# Reshaping a minibinder for a Bifidobacterium substrate-binding protein

The surface this binder covers is an exposed strand edge flanked by helices, with hydrophobic patches and several arginines around them. It belongs to a substrate-binding domain-containing protein from Bifidobacterium.

Target sequence: MRPNEPRYTPLEDPTNAEPRPRRPNERSYLSLVSADLNGRFATPALVGAENTLGAASHAVLLTNSRGDPKLERAHIDQLAARGVDGLLVLGGETDARPPVHPGTARDIPIVYTYAPSNDPKDCSVTCDNVAAGEAAINHLLDHGRRSIAVISGPEHYQATKDRILGANRTMQAAGLRFAVPTRYGNWHESWGRTAAGLILESGVQVNAIYCLNDMLARGAIDTILSCGLDVPGDIAVLGHDNWAVTATEGPVPITSFDNNLQEIGRRSARLLLDIIRGNPHHGTLTIGCSLVVRRSTVARR

Starting binder, 83 residues: GDDEYRVRLRVISLGGQPDAHVLVIVSPLGDDDDFDNLAIKFFPVDDPDDVDPDEVRDAADEVADFFDVTLGPMDDDDERVEF

Here is the predicted structure of the unmutated complex.
Amino acid sequence: MRPNEPRYTPLEDPTNAEPRPRRPNERSYLSLVSADLNGRFATPALVGAENTLGAASHAVLLTNSRGDPKLERAHIDQLAARGVDGLLVLGGETDARPPVHPGTARDIPIVYTYAPSNDPKDCSVTCDNVAAGEAAINHLLDHGRRSIAVISGPEHYQATKDRILGANRTMQAAGLRFAVPTRYGNWHESWGRTAAGLILESGVQVNAIYCLNDMLARGAIDTILSCGLDVPGDIAVLGHDNWAVTATEGPVPITSFDNNLQEIGRRSARLLLDIIRGNPHHGTLTIGCSLVVRRSTVARR
Amino acid sequence: GDDEYRVRLRVISLGGQPDAHVLVIVSPLGDDDDFDNLAIKFFPVDDPDDVDPDEVRDAADEVADFFDVTLGPMDDDDERVEF
Repeated sequence: MRPNEPRYTPLEDPTNAEPRPRRPNERSYLSLVSADLNGRFATPALVGAENTLGAASHAVLLTNSRGDPKLERAHIDQLAARGVDGLLVLGGETDARPPVHPGTARDIPIVYTYAPSNDPKDCSVTCDNVAAGEAAINHLLDHGRRSIAVISGPEHYQATKDRILGANRTMQAAGLRFAVPTRYGNWHESWGRTAAGLILESGVQVNAIYCLNDMLARGAIDTILSCGLDVPGDIAVLGHDNWAVTATEGPVPITSFDNNLQEIGRRSARLLLDIIRGNPHHGTLTIGCSLVVRRSTVARR
Repeated sequence: GDDEYRVRLRVISLGGQPDAHVLVIVSPLGDDDDFDNLAIKFFPVDDPDDVDPDEVRDAADEVADFFDVTLGPMDDDDERVEF
């Protein structure tokens, strides 16, 4: 079904033009500005946002900055000059980012999605990776796993720092320490295999491994099984991201945290609409990750 | 005035969900660098294997009208991605 199409009215010169008046039946335009449309983290959030904005009868335009801040600025300036009513600025990681603001254009409502703004006056929505790390350890402890190791991706990611912070806090609260030092590497399955091998060769009896994503968990499971051990019977394995193929396809389905990226997108869009309607919001809203329990931590009965 | 922009289609599915989304990508015509897109319309479809060509054209026209640009021919190829 076709929406009511706006009648095009060209601007002669954006720097000198009056703002385009809203005509009866003209759709409101909202824009999603994404760092990377090909990234697995951006697309589910974009879906959640578009489903919300489209249901509210707003026209949605999407631009892809590809992580280039100059291109991002150019897109935002162009959209502002053409009179969009609001912006979602979507990053590819949970690392905080500097705010964007239109150059010479009026203030436009902005919500930062996934990558929160550094400015506490801005409105941001992201996931709660500290709580995810806490819940990961609580899950393992609740299932009798007290000799726990961690396999991590690169140390510099905010998601890494937050998950490890939550995990450390929960271990300390239980009077425990990790069985071996945390192993940092890349996010690839091959690192998961290598790191699990090092843990098994250490001679320390480990009965669970918290892998900071599903690729690492898949690699760790491969190594554990190749050594003749059982998952979860001998060693429980826990992951993160809940990507369907990685988490469910293989010899042992992975207990994993879902980032709830669609909900992050939905909540961002709801906040943006509220700001457009004159209700301000500030600070960062965190959305809890959901644990999806599978055979890698809980034996089938 | 000139046919400076092309239209491409990408179909995106999220795992475990029945519906999909379509991206209608408007980018410079004759530019080998697909990274310099102008804008993208993003909307849900019920059946990813049966995307209505009229919806694709309407979405591309909306981008063209918003930015005051002229569309060239639409590429016949699409790209399908699952997340």

The binder's third strand pairs with the target's strand at Leu62. Its sheet covers the target helix bearing Thr43 and Val47, while its helix reaches target Tyr29 and Arg82. All structures and outcomes here are computed rather than measured, so every binding effect is a prediction.

## 1. Lysine 41 to arginine, phenylalanine 42 to methionine

On the binder's third strand, Lys41 hydrogen-bonds to the backbone of target Val60, and Phe42 rests against target Leu46, Val47, Glu50 and Leu62. The pair is predicted to bind better, and both replacements are kept.

Met42 retains those neighbors and adds a backbone hydrogen bond with target Val60. Arg41 touches target Ala59, though near the like-charged Arg27. Flexible methionine may let the strands pair more closely, but neither replacement is tested alone.

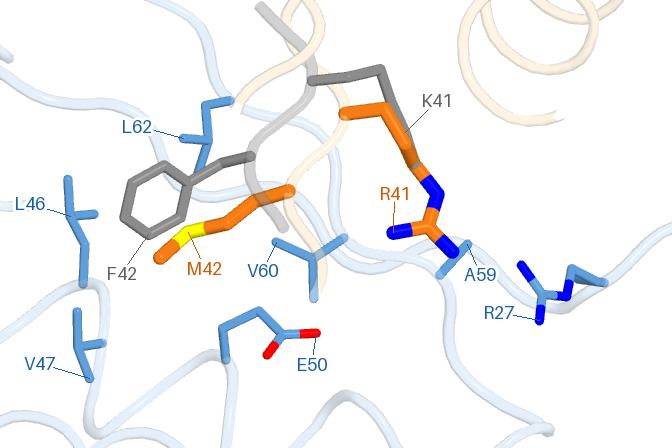
Lysine 41 to arginine and phenylalanine 42 to methionine, old side chains gray and new orange, with target residues including Arg27, Val60 and Leu62 in blue. Only one of the repeated predictions is pictured each time, with dashes for its possible hydrogen bonds; the text goes by what most predictions agree on, which may be fewer bonds.

## 2. Alanine 39 to lysine

Ala39, on the same binder strand, only grazes target Leu62. Predicted binding improves, so lysine stays. It just brushes target Leu62 and Gln78, but contacts appear elsewhere, including binder Asp36 with target His75 and binder Phe67 with target Leu79. The benefit may be indirect.

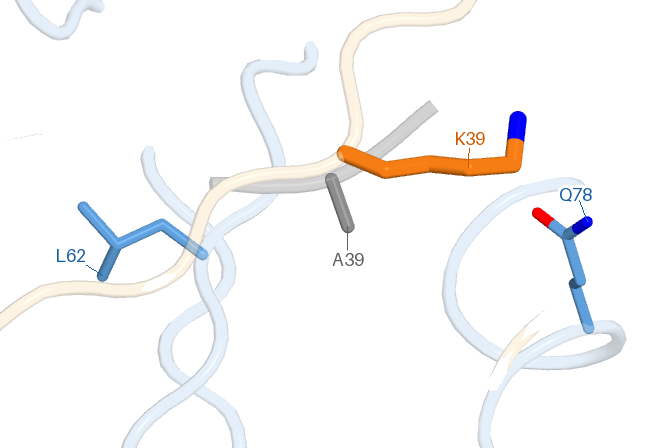
Alanine 39 to lysine, with target Leu62 and Gln78.

## 3. Aspartate 68 to leucine

The binder's loop residue Asp68 lies just within reach of target Arg82. This variant is predicted to bind worse and is dropped. Leucine settles against that arginine, but binder Phe67 loses its backbone hydrogen bond to it. Removing a negative charge nearby may also hurt.

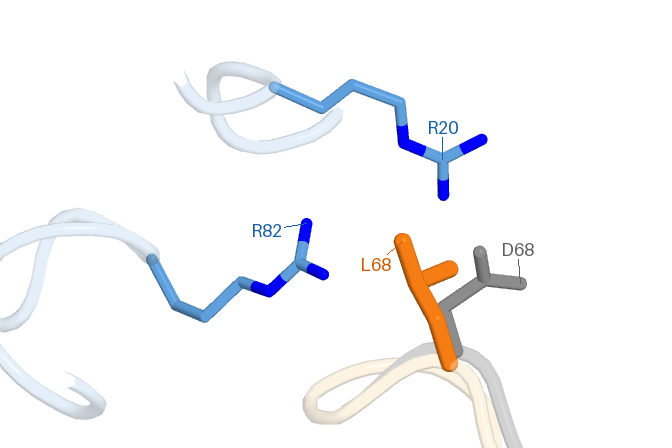
Aspartate 68 to leucine, with target Arg20 and Arg82.

## 4. Aspartate 78 to isoleucine

Asp78 sits in a binder loop without lasting target contact. The replacement is predicted to bind better and carries forward. Isoleucine makes no lasting contact either, so the interface does not explain the gain.

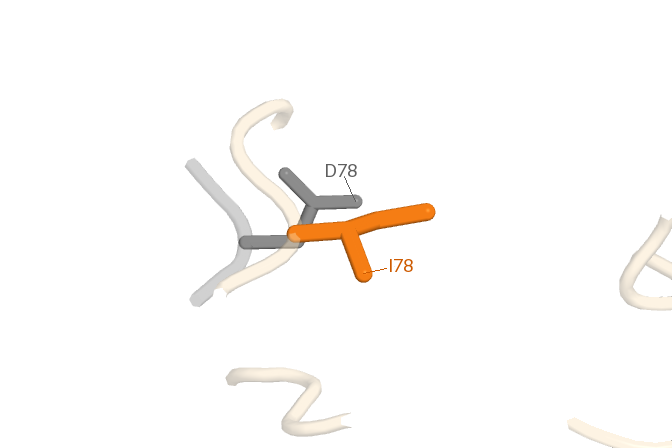
Aspartate 78 to isoleucine, with no target residue close enough to show.

## 5. Arginine 10 to methionine, phenylalanine 67 to glutamate

Arg10, on the binder's first strand, hydrogen-bonds to target Asn38. Phe67, on its helix, lies against target Leu61, Gln78 and Leu79. The variant is predicted to bind far worse and is discarded. It cannot be placed reliably on the target. Putting a charge into a leucine-lined patch is a plausible cause, though either replacement could contribute.

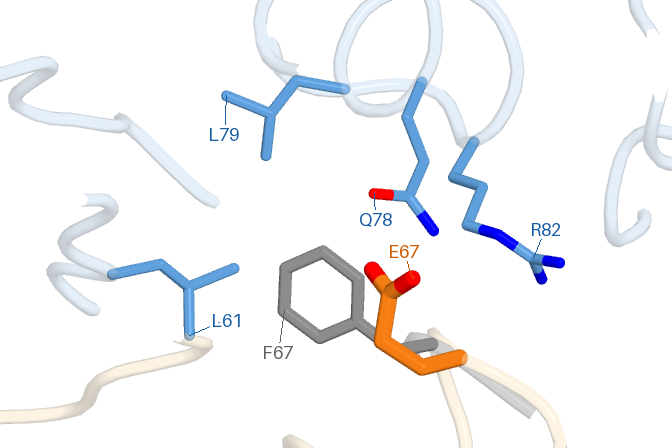
Phenylalanine 67 to glutamate, overlaid on the earlier pose, with target Leu61, Gln78, Leu79 and Arg82.

## 6. Aspartate 65 to glutamate

On the binder's helix, Asp65 has no regular target partner. Predicted binding is about the same, so aspartate remains. The longer glutamate forms a salt bridge with target Arg20, perhaps too exposed to water to add much.

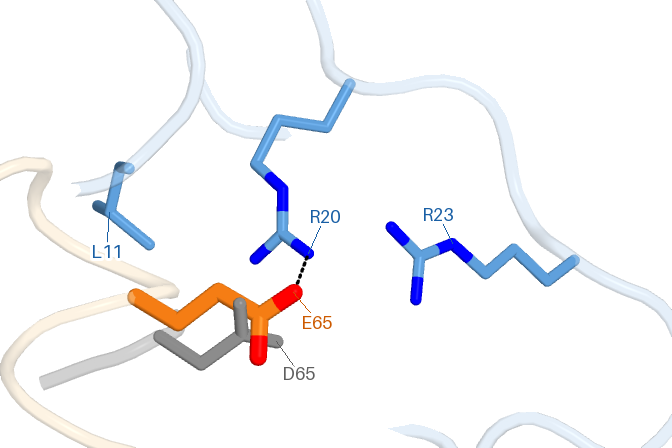
Aspartate 65 to glutamate, with target Leu11, Arg20 and Arg23.

## 7. Isoleucine 40 to valine

Binder Ile40 meets target Leu62 through both backbone hydrogen bonding and packing. The prediction hardly moves, and isoleucine stays. Valine preserves both interactions, suggesting that a smaller branched, strand-friendly side chain suffices.

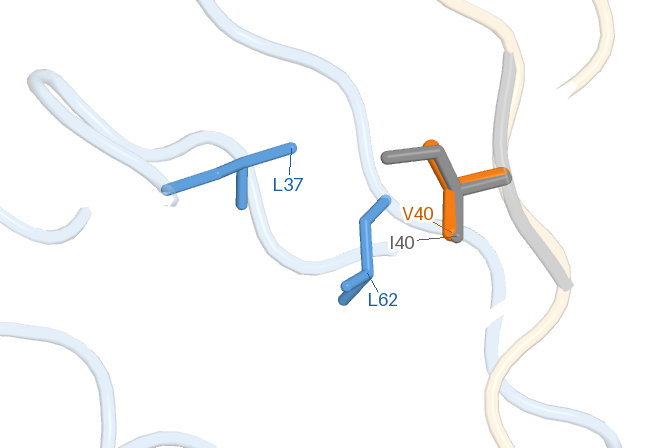
Isoleucine 40 to valine, with target Leu37 and Leu62.

## 8. Leucine 38 to alanine, phenylalanine 43 to tyrosine

Leu38, in a binder loop, skims target Leu62 and Thr63, while Phe43, on the binder's third strand, skims target Glu50. Together the replacements are predicted to bind better, and both join the best design so far. The new side chains remain just as peripheral, leaving the cause and each one's share unclear.

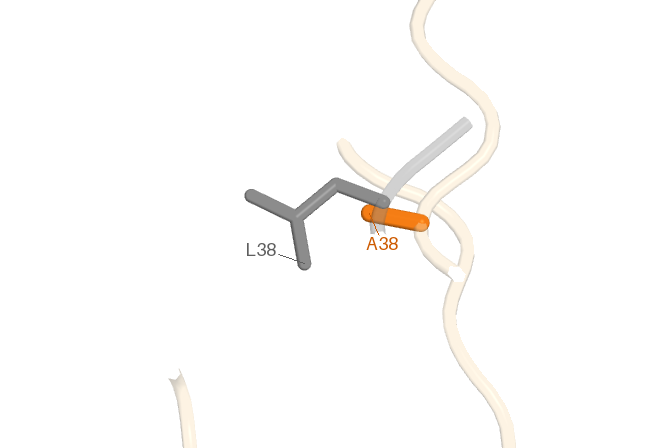
Leucine 38 to alanine, with no target residue close enough to show.

## 9. Aspartate 36 to glycine

The binder's loop residue Asp36 forms a salt bridge with target Arg66, touches Leu71 and hydrogen-bonds through its backbone to His75. Glycine leaves predicted binding essentially unchanged and is not adopted. Only the backbone bond survives, so the salt bridge appears dispensable.

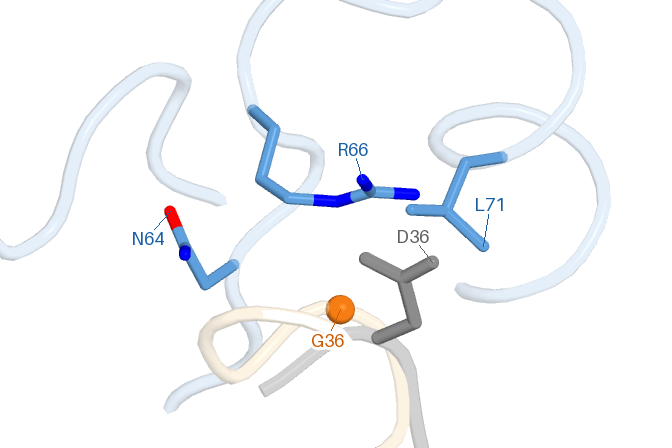
Aspartate 36 to glycine, with target Asn64, Arg66 and Leu71.

## 10. Arginine 10 to methionine, glutamate 62 to arginine

Binder Arg10 bonds to target Asn38, and Glu62 on the binder's helix forms a salt bridge with target Arg27. This combination is predicted to bind worse and is set aside.

The binder shifts, its Met10 finds no stable partner, and its Arg62 lands beside target Arg23. Charge repulsion and the lost bonds may all matter. Since Met10 still permits a pose here, binder Glu67 looks the likelier source of trial 5's larger loss.

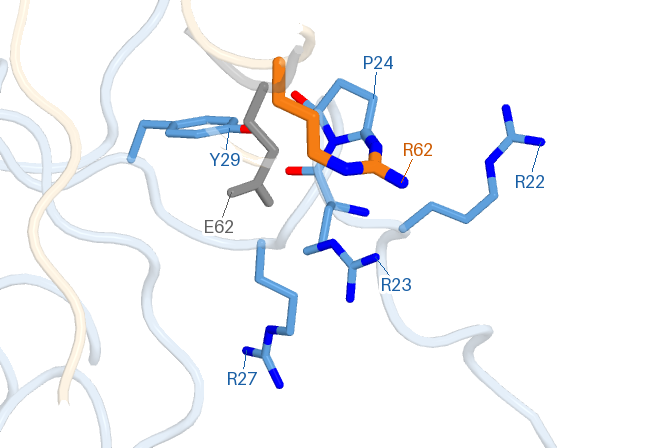
Glutamate 62 to arginine, with target Arg22, Arg23, Arg27 and Tyr29.

## 11. Aspartate 3 to methionine

Asp3, near the binder's amino terminus, has no persistent target contact. The variant is predicted to bind about as well and is not kept. Methionine also stays unengaged, and rearranged contacts around target Arg20 and Arg82 bring no apparent gain.

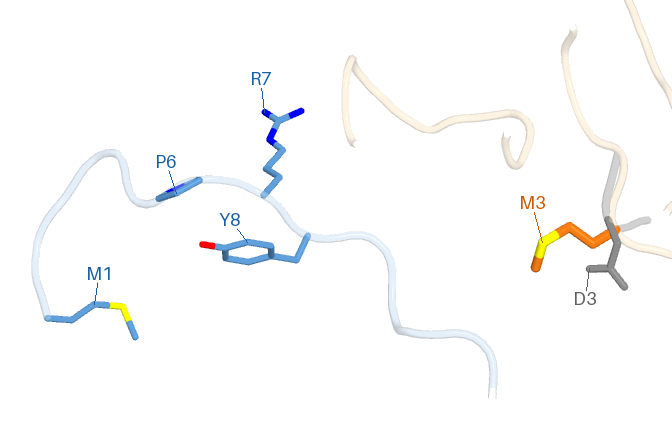
Aspartate 3 to methionine, with target Met1, Pro6, Arg7 and Tyr8.

## 12. Isoleucine 12 to serine

Ile12, on the binder's first strand, presses against target Thr43. Predicted binding is far worse with serine, so isoleucine stays. No dependable pose emerges. A small polar side chain probably gives up hydrophobic packing and may also weaken the binder's sheet.

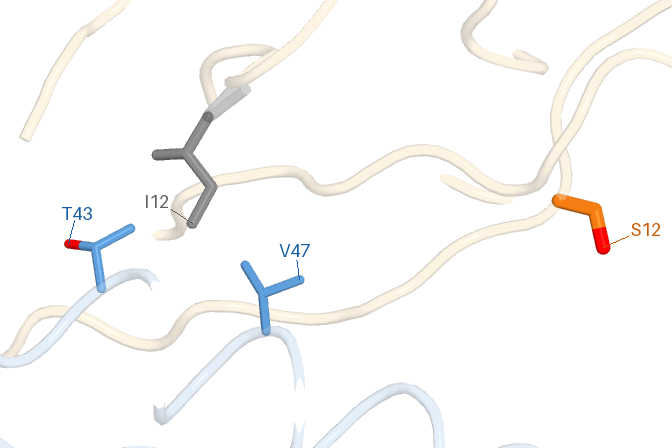
Isoleucine 12 to serine, overlaid on the earlier pose, with target Thr43 and Val47.

## 13. Phenylalanine 35 to tyrosine

From a binder loop, Phe35 touches target Leu37 and Asn64. The predicted result is a tie, and phenylalanine remains. Tyrosine keeps both contacts, suggesting that its hydroxyl is tolerated but adds little.

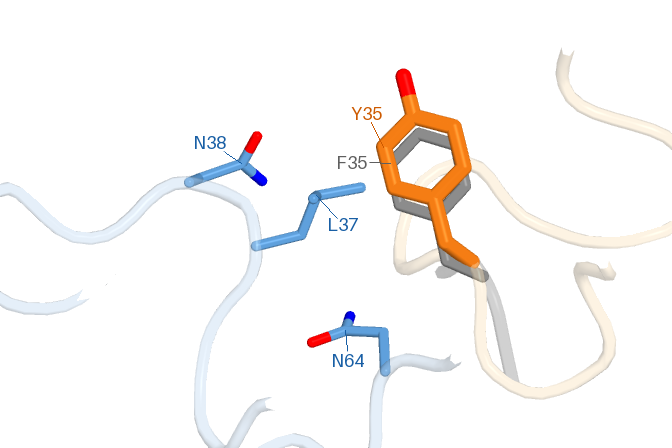
Phenylalanine 35 to tyrosine, with target Leu37, Asn38 and Asn64.

## 14. Isoleucine 12 to lysine, aspartate 34 to lysine

Binder Ile12 rests on target Thr43, while the binder's loop residue Asp34 brushes target Asn64 and Arg66. The pair is predicted to bind far worse and is rejected. Its position on the target is uncertain. Losing isoleucine could suffice, as trial 12 suggests, although binder Lys34 might also repel target Arg66.

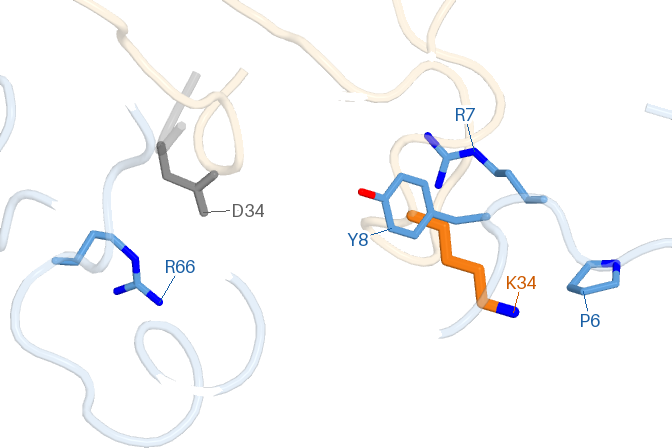
Aspartate 34 to lysine, overlaid on the earlier pose, with target Arg7, Tyr8 and Arg66.

## 15. Histidine 21 to tyrosine, isoleucine 40 to valine

His21, on the binder's second strand, touches target Val47 and hydrogen-bonds to Glu50 and Asn51. Binder Ile40 pairs with target Leu62. Predicted binding worsens, and neither replacement is kept. Tyrosine retains the packing but loses both hydrogen bonds. Because valine alone is neutral in trial 7, those lost bonds are the likely reason.

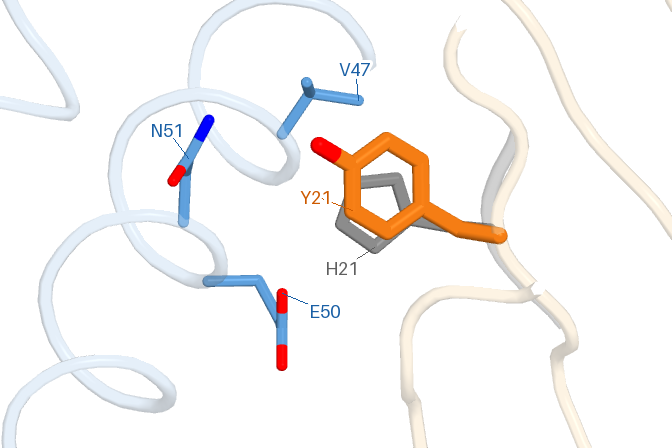
Histidine 21 to tyrosine, with target Val47, Glu50 and Asn51.

## 16. Phenylalanine 83 to leucine

Phe83, on the binder's fourth strand, lies against target Arg40 and Thr43. With leucine the design is predicted to bind similarly, so phenylalanine stays. Only the threonine contact persists, suggesting that the ring is optional.

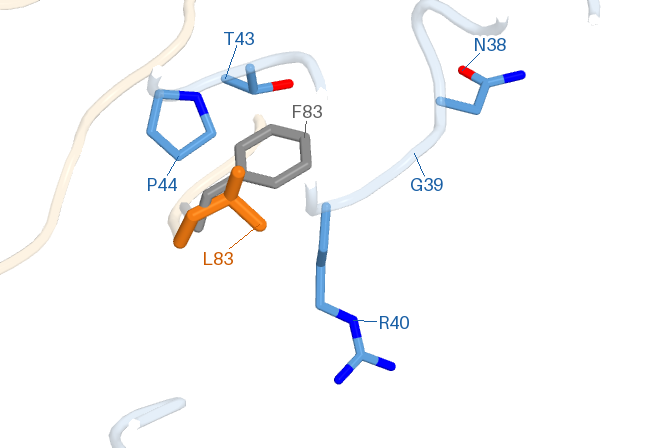
Phenylalanine 83 to leucine, with target Gly39, Arg40 and Thr43.

## 17. Proline 28 to tryptophan, leucine 29 to glutamate

These residues sit where the binder's second strand becomes a loop, and neither holds a target contact. The variant is predicted to bind far worse and is dropped. It has no reliable pose. Contacts do not explain this, but the binder's own fold may be disturbed.

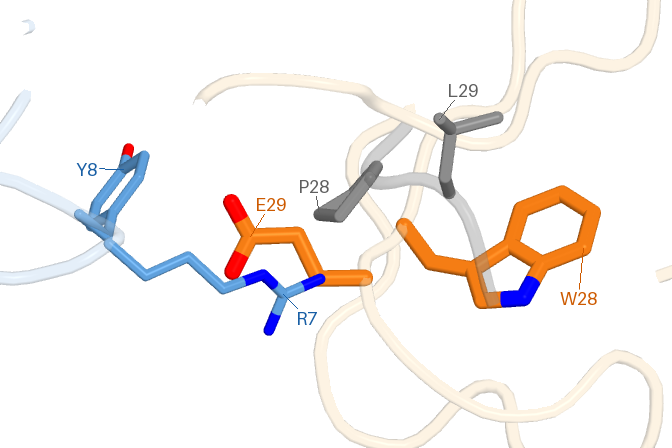
Proline 28 to tryptophan and leucine 29 to glutamate, overlaid on the earlier pose, with target Arg7 and Tyr8.

## What this target wants

The best design overall comes from trial 8 and is predicted to bind far better than the start. It carries Ala38, Lys39, Arg41, Met42, Tyr43 and Ile78.

Final sequence: GDDEYRVRLRVISLGGQPDAHVLVIVSPLGDDDDFDNAKIRMYPVDDPDDVDPDEVRDAADEVADFFDVTLGPMDDDIERVEF

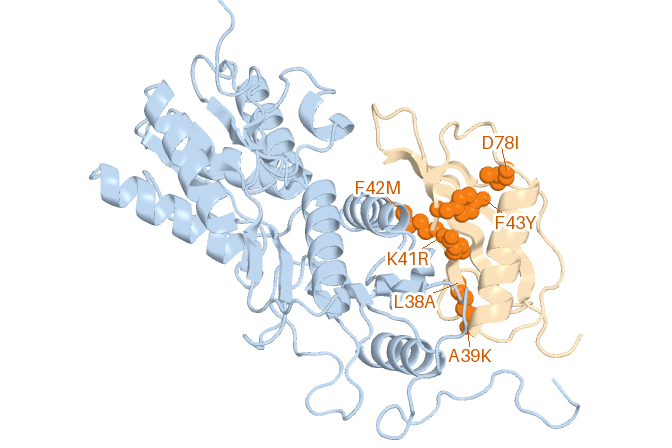
The final complex, target pale blue and binder pale orange, with side chains that differ from the start as orange spheres.

The predictions favor a binder strand paired with target Val60 and Leu62, carrying a branched hydrophobic residue at position 40 and, as tested together, Arg41 and Met42. Around it, they favor hydrophobic binder Ile12 against target Thr43, and binder His21 hydrogen-bonded to target Glu50 and Asn51. Binder Phe66 and Phe67 cover the patch around target Leu61, while binder Arg10 and Glu62 supply polar partners for target Asn38 and Arg27.

They argue against polar residues at binder position 12, tyrosine at 21 and leucine at 68. Paired replacements also counsel caution with a charge at 67, a positive charge at 62 and changes at 28 and 29. Adding or removing a peripheral salt bridge at binder position 65 or 36 makes little predicted difference.